# Mutating a minibinder against a Moraxella lacunata periplasmic protein

The surface covered by the binder comprised several strands and neighbouring loops of a periplasmic protein from Moraxella lacunata. No experiments were used, so all structures and binding effects here are computational predictions.

Target sequence (possibly a single domain): MKALIIIAFFMLLPNTSFAYENPDQKATCYLFKNNKLQKKSACLMQTGGGAGGMYAILTFNNKKYHFETETMTGNYEITYYPNNNLNKPTSVAPYYRDQKTLKILTQKESESRENLLACRKTKDSTLDFCYRSY

Starting binder, 81 residues: MKKYKLKSKNGKQILYLYEEDGKVFVELEEMPGVPGFPVTPEELKQLAKNGNLSEEAIKEFKKSNKSKSPLDAFIDLILKQ

Structure prediction before any mutation:
Amino acid sequence: MKALIIIAFFMLLPNTSFAYENPDQKATCYLFKNNKLQKKSACLMQTGGGAGGMYAILTFNNKKYHFETETMTGNYEITYYPNNNLNKPTSVAPYYRDQKTLKILTQKESESRENLLACRKTKDSTLDFCYRSY
Amino acid sequence: MKKYKLKSKNGKQILYLYEEDGKVFVELEEMPGVPGFPVTPEELKQLAKNGNLSEEAIKEFKKSNKSKSPLDAFIDLILKQ
């Protein structure tokens, strides 16, 4: 009886997700505070997908900046995990900056330009992070 | 390579579907620099429920549709909804 319960419980677990990991990429990472650049350097970008979502983890100055979004549910939010703590998700608003001037671009301006930084900002502005991959 | 643009039903996600080596891949416009990942037939069916094709993608599909690839079958499914 106990063995049947264990087998049934195991068969009820979702077992359809595949973790897909891409080769590591080089990127440039930028931290802003009060709209001023605080730090810029090369960073490691790890990406992957599966189970209806995608992730990007940027390792910048020995800290991990972890972003996720869903693709299969129609959910649209970009989730950030402060300190890479998967138990503390928060939302970030995407926006763009010009690569050369670092000026914040409107959505219309970003649609016509090629050299952009992809930026993520929390509502309370405790995170304001941008990256560019090659 | 032929990519089909798909908007989620709430209009906030933009996906690109493409075929490589007999598999269908999904990439997100909102996640720049993240390469696409392969999807299963079940995941393609869920994408069909959650998205709409652009008019441009529909025109391109109708002009160039010569094969019964997994991506073409997916597009046919969406157009029949």

Binder residues 30–38 formed a loop across target Met54 and its surroundings. Another binder loop met target Gly74 and Tyr76, and the first helix rested on target Met72. Each step mutated the template, meaning the best design up to that point, and was compared with it.

## Step 1: p.Asn10Leu

Per the model, p.Asn10Leu probably did not alter affinity. Binder Asn10, in a loop, had hydrogen-bonded to the backbone of target Gly74, whereas leucine only grazed target Thr73, Gly74 and Asn75. The bond therefore seemed dispensable. The template stayed as it was.

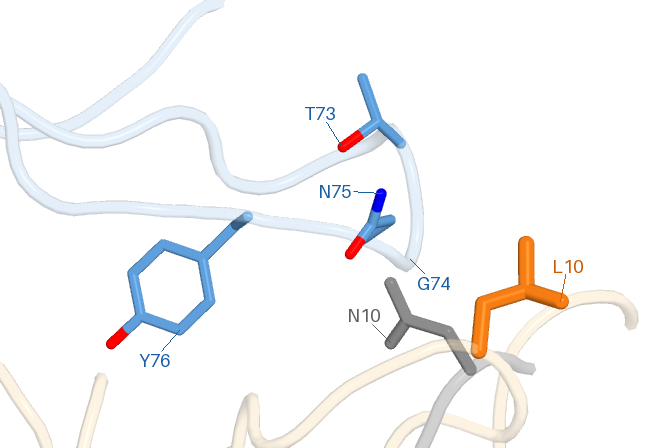
The p.Asn10Leu site beside target Thr73, Gly74, Asn75 and Tyr76, with the old side chain gray, the new one orange and target residues blue. Only one of the repeated predictions is pictured each time, with dashes for its possible hydrogen bonds; the discussion ignores those that don't recur across predictions.

## Step 2: p.Pro35Arg

With p.Pro35Arg installed, the design was predicted to be an equivalent binder. The loop proline's contact with target Asn22 gave way to a hydrogen bond from the arginine's backbone, and binder Gln13 reached target Gly74. The charged side chain found no partner, which may explain the lack of benefit. Arginine was not kept.

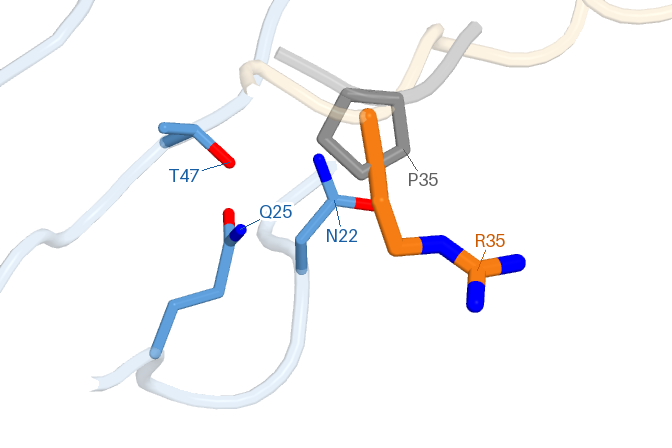
The p.Pro35Arg site with target Asn22, Gln25 and Thr47.

## Step 3: p.Lys12Arg and p.Phe37Leu

Together, p.Lys12Arg and p.Phe37Leu left the modelled complex about as stable as before. Binder Arg12 lay against target Tyr76, as lysine had. Binder Leu37 still touched target Tyr20, Gly49 and Met54, exchanging Gly50 and Gly53 for Gly48. Both loop substitutions apparently preserved enough of the original chemistry, but neither was carried forward.

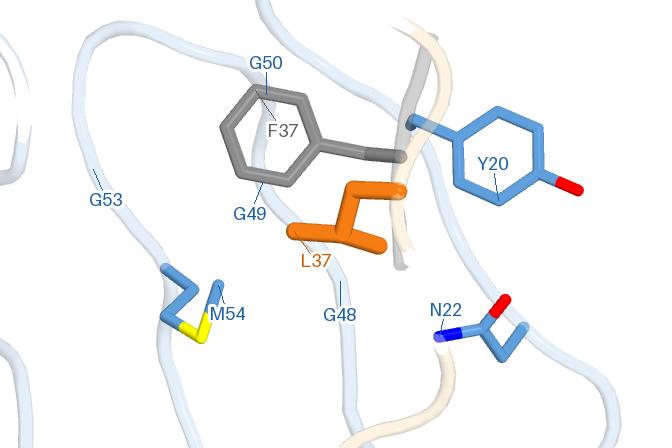
The p.Phe37Leu site with target Tyr20, Gly48, Gly49, Gly50, Gly53 and Met54.

## Step 4: p.Leu15Phe

The p.Leu15Phe mutation tended to leave predicted binding alone. In the binder's second strand, leucine had hardly reached target Thr71. Phenylalanine packed against both Thr71 and Tyr76, and binder Ser8 and Asn10 also met that tyrosine. The contacts did not explain why this brought no gain, and the template was unchanged.

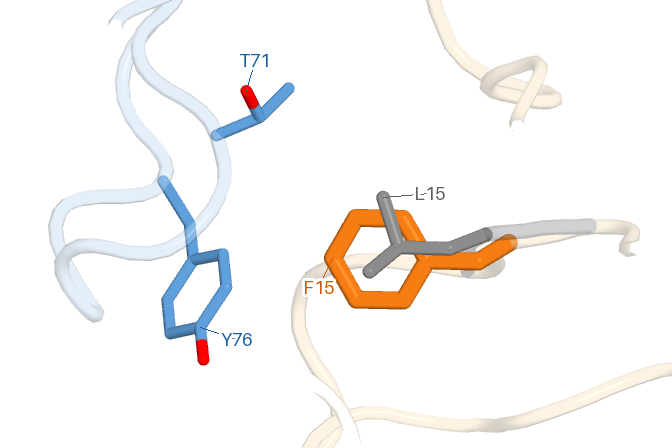
The p.Leu15Phe site with target Thr71 and Tyr76.

## Step 5: p.Met31Glu and p.Phe37Tyr

According to the model, p.Met31Glu with p.Phe37Tyr probably lowered affinity. Binder Met31 had rested on target Met54, Tyr55 and Thr69, and Phe37 on Tyr20, Met54 and nearby glycines. The variant could not be placed reliably. Burying a charge at position 31 could have been costly, but this step could not separate the mutations. Both were dropped.

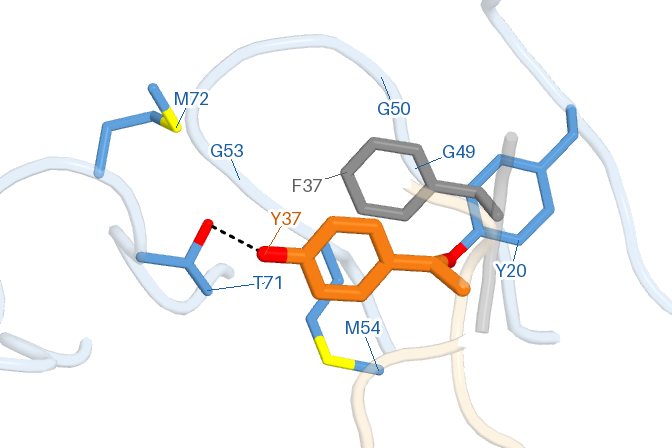
The p.Phe37Tyr site with target Tyr20, Gly49, Gly50, Gly53, Met54 and Thr71.

## Step 6: p.Gln13Lys and p.Glu30Gln

Carrying p.Gln13Lys and p.Glu30Gln, the design was expected to be a superior binder. Binder Gln13 had hydrogen-bonded to the backbone of target Glu70, and lysine extended this to the backbones of Thr73 and Asn75. Its flexible, positively charged side chain plausibly suited a loop offering carbonyl oxygens.

Binder Gln30 kept the glutamate's backbone bond to target Arg120 and added hydrogen bonds to Thr69 and the Tyr76 backbone. An amide can donate such bonds, which a carboxylate cannot. Neither mutation could be credited alone, and both entered the template.

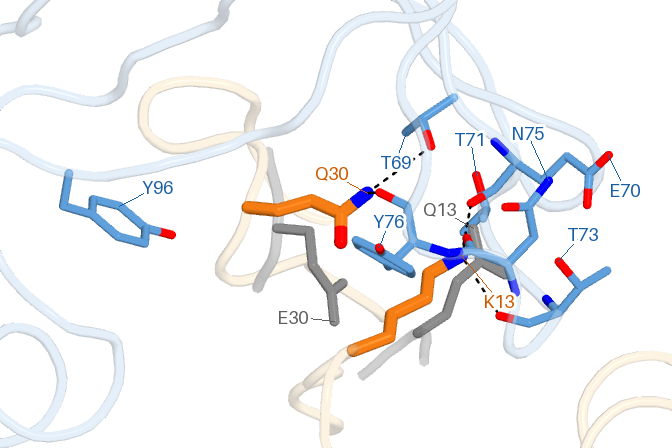
The p.Gln13Lys and p.Glu30Gln sites with target Thr69, Glu70, Thr73, Asn75 and Tyr76.

## Step 7: p.Gln30Pro and p.Gly33Ala

The combination of p.Gln30Pro and p.Gly33Ala greatly destabilized the predicted complex. Binder Gln30 had bonded to target Thr69, Tyr76 and Arg120, and the Gly33 backbone to target Gln25. No dependable binding pose emerged for the variant. Proline removes the side-chain amide, and both substitutions restrict backbone geometry, so the loop may have lost its fit. Neither was kept.

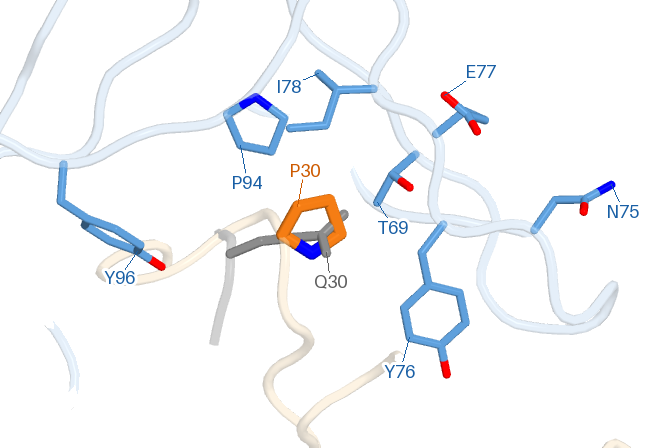
The p.Gln30Pro site with target Thr69, Tyr76, Ile78 and Tyr96.

## Step 8: p.Gly33Ala

On its own, p.Gly33Ala tended to worsen predicted binding. Alanine touched target Ser133 but lost the backbone bond to target Gln25, and binder Lys13 lost some packing. The loop probably needed glycine's small size or flexibility, so glycine stayed. The milder loss suggested that proline had added to the damage in step 7.

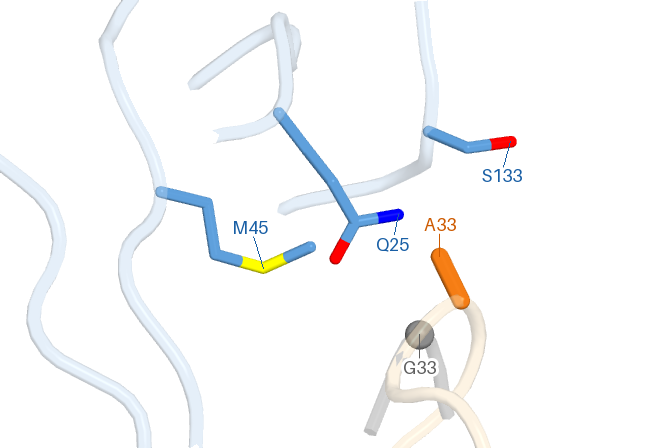
The p.Gly33Ala site with target Gln25, Met45 and Ser133.

## Step 9: p.Met31Arg

In the model, p.Met31Arg probably lowered affinity sharply. Methionine had fitted against target Met54, Tyr55 and Thr69, while the arginine variant had no trustworthy placement. Together with step 5, this suggested that the largely nonpolar site disfavored either charge. Methionine was retained.

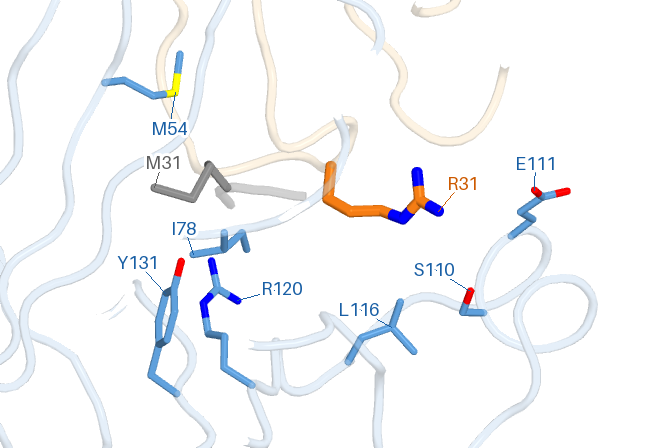
The p.Met31Arg variant laid onto the earlier design's pose, with target Met54, Ile78, Arg120 and Tyr131.

## Step 10: p.Phe37Tyr

With p.Phe37Tyr installed, the design was predicted to be a stronger binder. Tyrosine preserved the ring's packing against target Tyr20, Gly49, Gly50 and Met54, and added hydrogen bonds to Thr71 and the Gly53 backbone. Its hydroxyl probably supplied the gain, although binder Gln30 lost its bond to target Thr69. Tyr37 joined the template. This pointed to glutamate as the likelier problem in step 5, though the template had since changed.

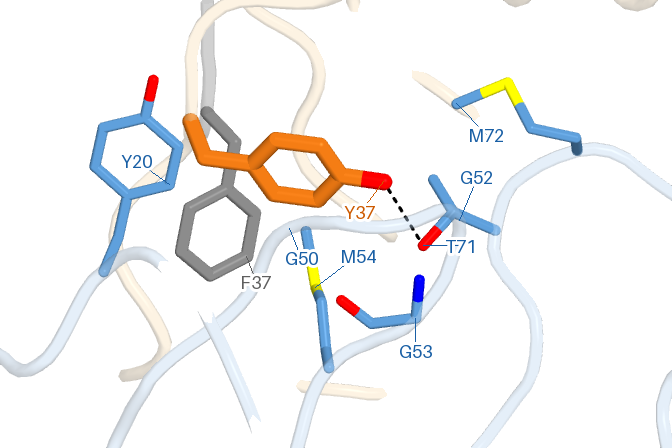
The p.Phe37Tyr site with target Tyr20, Gly50, Gly53, Met54 and Thr71.

## Step 11: p.Gln30Asp

The p.Gln30Asp mutation destabilized the computed complex. Aspartate kept the backbone bond to target Arg120 but lost glutamine's bond to the Tyr76 backbone and its packing against Tyr76 and Ile78. Binder Glu29 also lost contacts with target Tyr96. A shorter side chain unable to donate a hydrogen bond seemed a poor match, and glutamine remained.

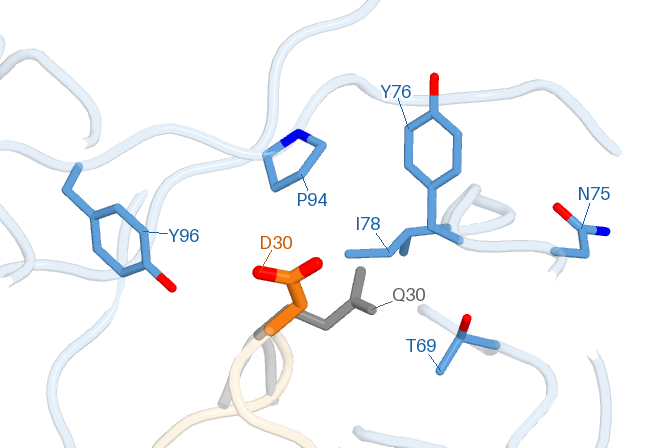
The p.Gln30Asp site with target Thr69, Tyr76, Ile78 and Tyr96.

## Step 12: p.Lys13Thr

The p.Lys13Thr mutation tended to weaken modelled binding. Lysine had bonded to the backbones of target Glu70, Thr73 and Asn75, whereas threonine merely touched Tyr76. It was presumably too short to reach into that loop. Lysine stayed, its contribution to step 6 now more plausible.

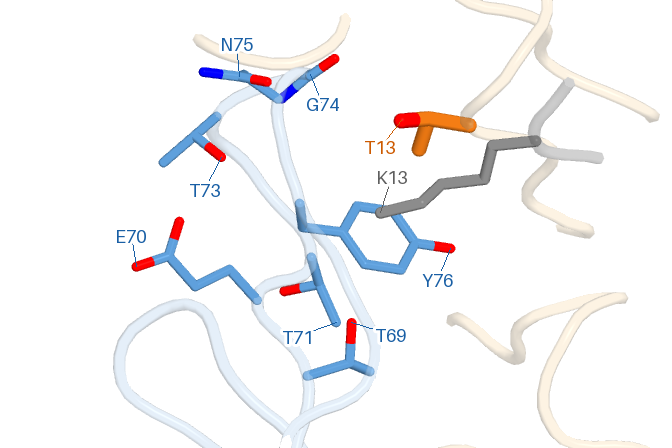
The p.Lys13Thr site with target Glu70, Thr73, Gly74, Asn75 and Tyr76.

## Step 13: p.Glu29Met

Per the model, p.Glu29Met probably reduced affinity. This loop glutamate had hydrogen-bonded to target Tyr96 through both side chain and backbone. Methionine offered only packing, against target Tyr96, Ser110 and Glu111. Binder Lys7 gained a salt bridge to target Glu111, but binder Tyr37 lost its hydrogen bonds, hinting at an unfavorable shift along the loop. The mutation was dropped.

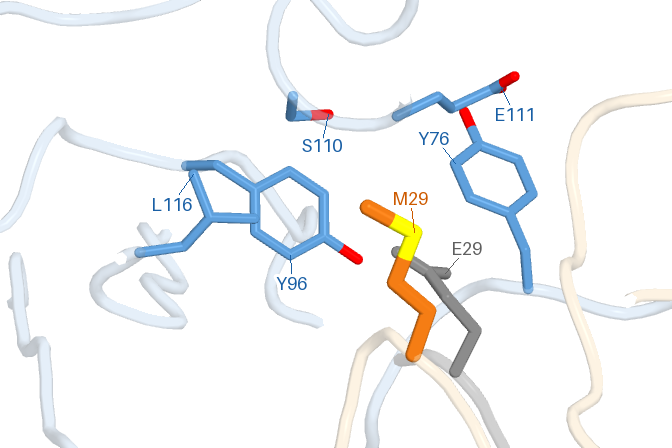
The p.Glu29Met site with target Tyr96, Ser110 and Glu111.

## Step 14: p.Glu43Tyr

With p.Glu43Tyr in place, the design was expected to be a far inferior binder. In the first helix, glutamate had bonded to the backbone of target Gly52 and touched Met72. Tyrosine kept the Met72 contact but bonded to Thr71 instead, and binder Glu29 lost contacts with target Tyr96. The ring may have disturbed the fit, though the contacts hardly explained so large a loss. Glutamate was retained.

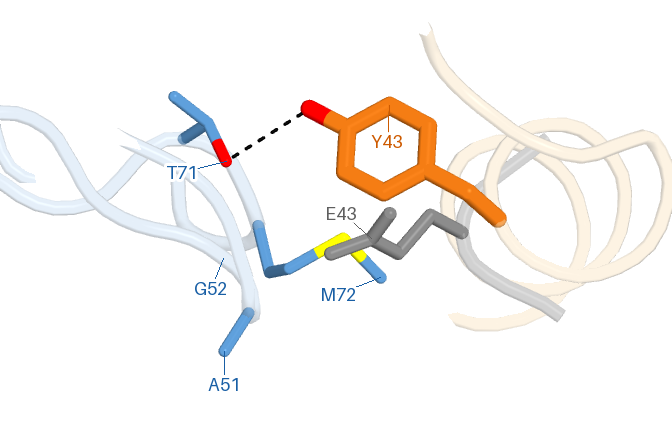
The p.Glu43Tyr site with target Ala51, Gly52, Thr71 and Met72.

## Step 15: p.Gly51Phe

The p.Gly51Phe mutation stabilized the predicted complex. Glycine, in the binder's fourth strand, had made no consistent target contact. Phenylalanine lay against target Met72 and Thr73, probably covering nonpolar surface that had been left open. Binder Glu29 also gained a hydrogen bond to target Tyr76. This design became the template.

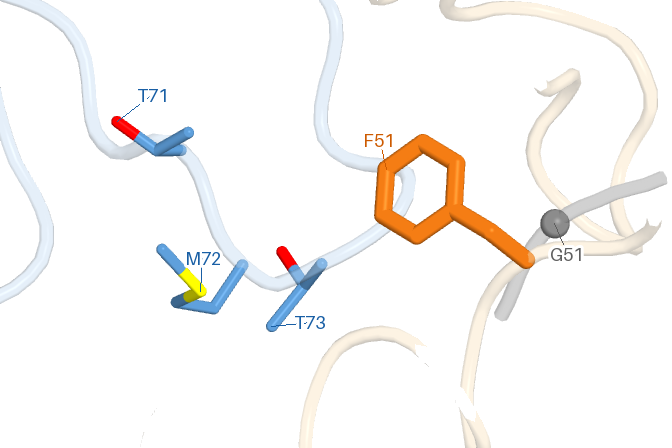
The p.Gly51Phe site with target Thr71, Met72 and Thr73.

## Step 16: p.Leu28Tyr and p.Leu47Phe

The pairing of p.Leu28Tyr and p.Leu47Phe tended to worsen computed binding. In the third strand, binder Tyr28 kept leucine's contact with target Met54, traded Thr71 for Thr69 and bonded to the Tyr76 backbone. Binder Phe47, in the first helix, added target Thr71 to its Met72 contact. Meanwhile binder Asn10 lost target Gly74, and binder Val26 lost target Thr71. The larger rings may have crowded the site, but neither could be blamed individually. Both leucines stayed.

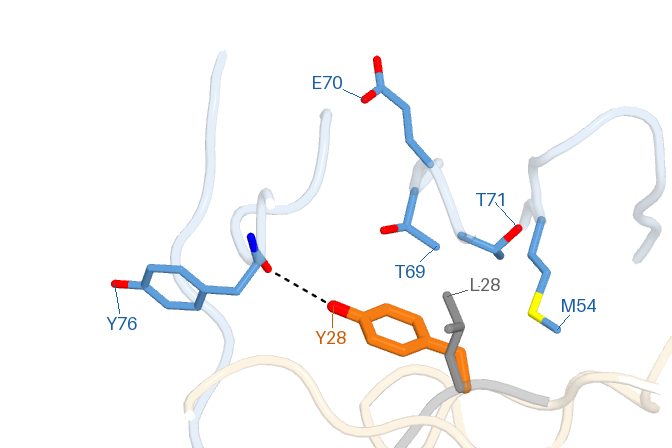
The p.Leu28Tyr site with target Met54, Thr69, Thr71 and Tyr76.

## The resulting design

The best design, from step 15, carried p.Gln13Lys, p.Glu30Gln, p.Phe37Tyr and p.Gly51Phe. It was predicted to bind far better than the starting design, with a confidently modelled interface.

Final binder: MKKYKLKSKNGKKILYLYEEDGKVFVELEQMPGVPGYPVTPEELKQLAKNFNLSEEAIKEFKKSNKSKSPLDAFIDLILKQ

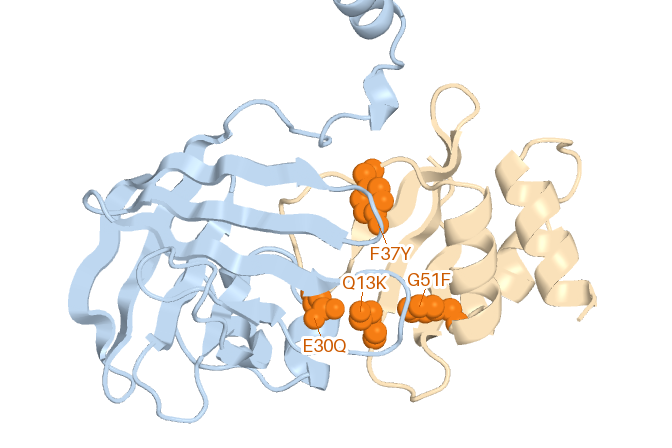
The whole final complex, with the target pale blue, the binder pale orange and side chains that differ from the start as orange spheres.

## What the predictions favored

Around target Met54, the predictions favored nonpolar packing from binder Met31, with Leu28 and Val34 alongside. Tyrosine at binder position 37 combined such packing with hydrogen bonds to target Gly53 and Thr71. Phenylalanine at binder position 51 covered target Met72 and Thr73.

Along the target backbone from Glu70 to Tyr76, they favored long hydrogen-bond donors, namely binder Lys13 and Gln30. In the final model, Lys13 also formed a salt bridge with target Glu70. Binder Glu29 and Glu43 supplied acceptors for target Tyr96 and Gly52, respectively, and binder Gly33 allowed a backbone bond to target Gln25.

The predictions disfavored charge at binder position 31, short side chains at 13 and 30, methionine at 29, alanine at 33, tyrosine at 43, and aromatic rings at 28 and 47 together. The substitutions tried at 10, 12, 15 and 35 made little difference. Added bulk was favored where it reached uncovered target surface, as at position 51, but extra contacts alone did not guarantee stronger predicted binding.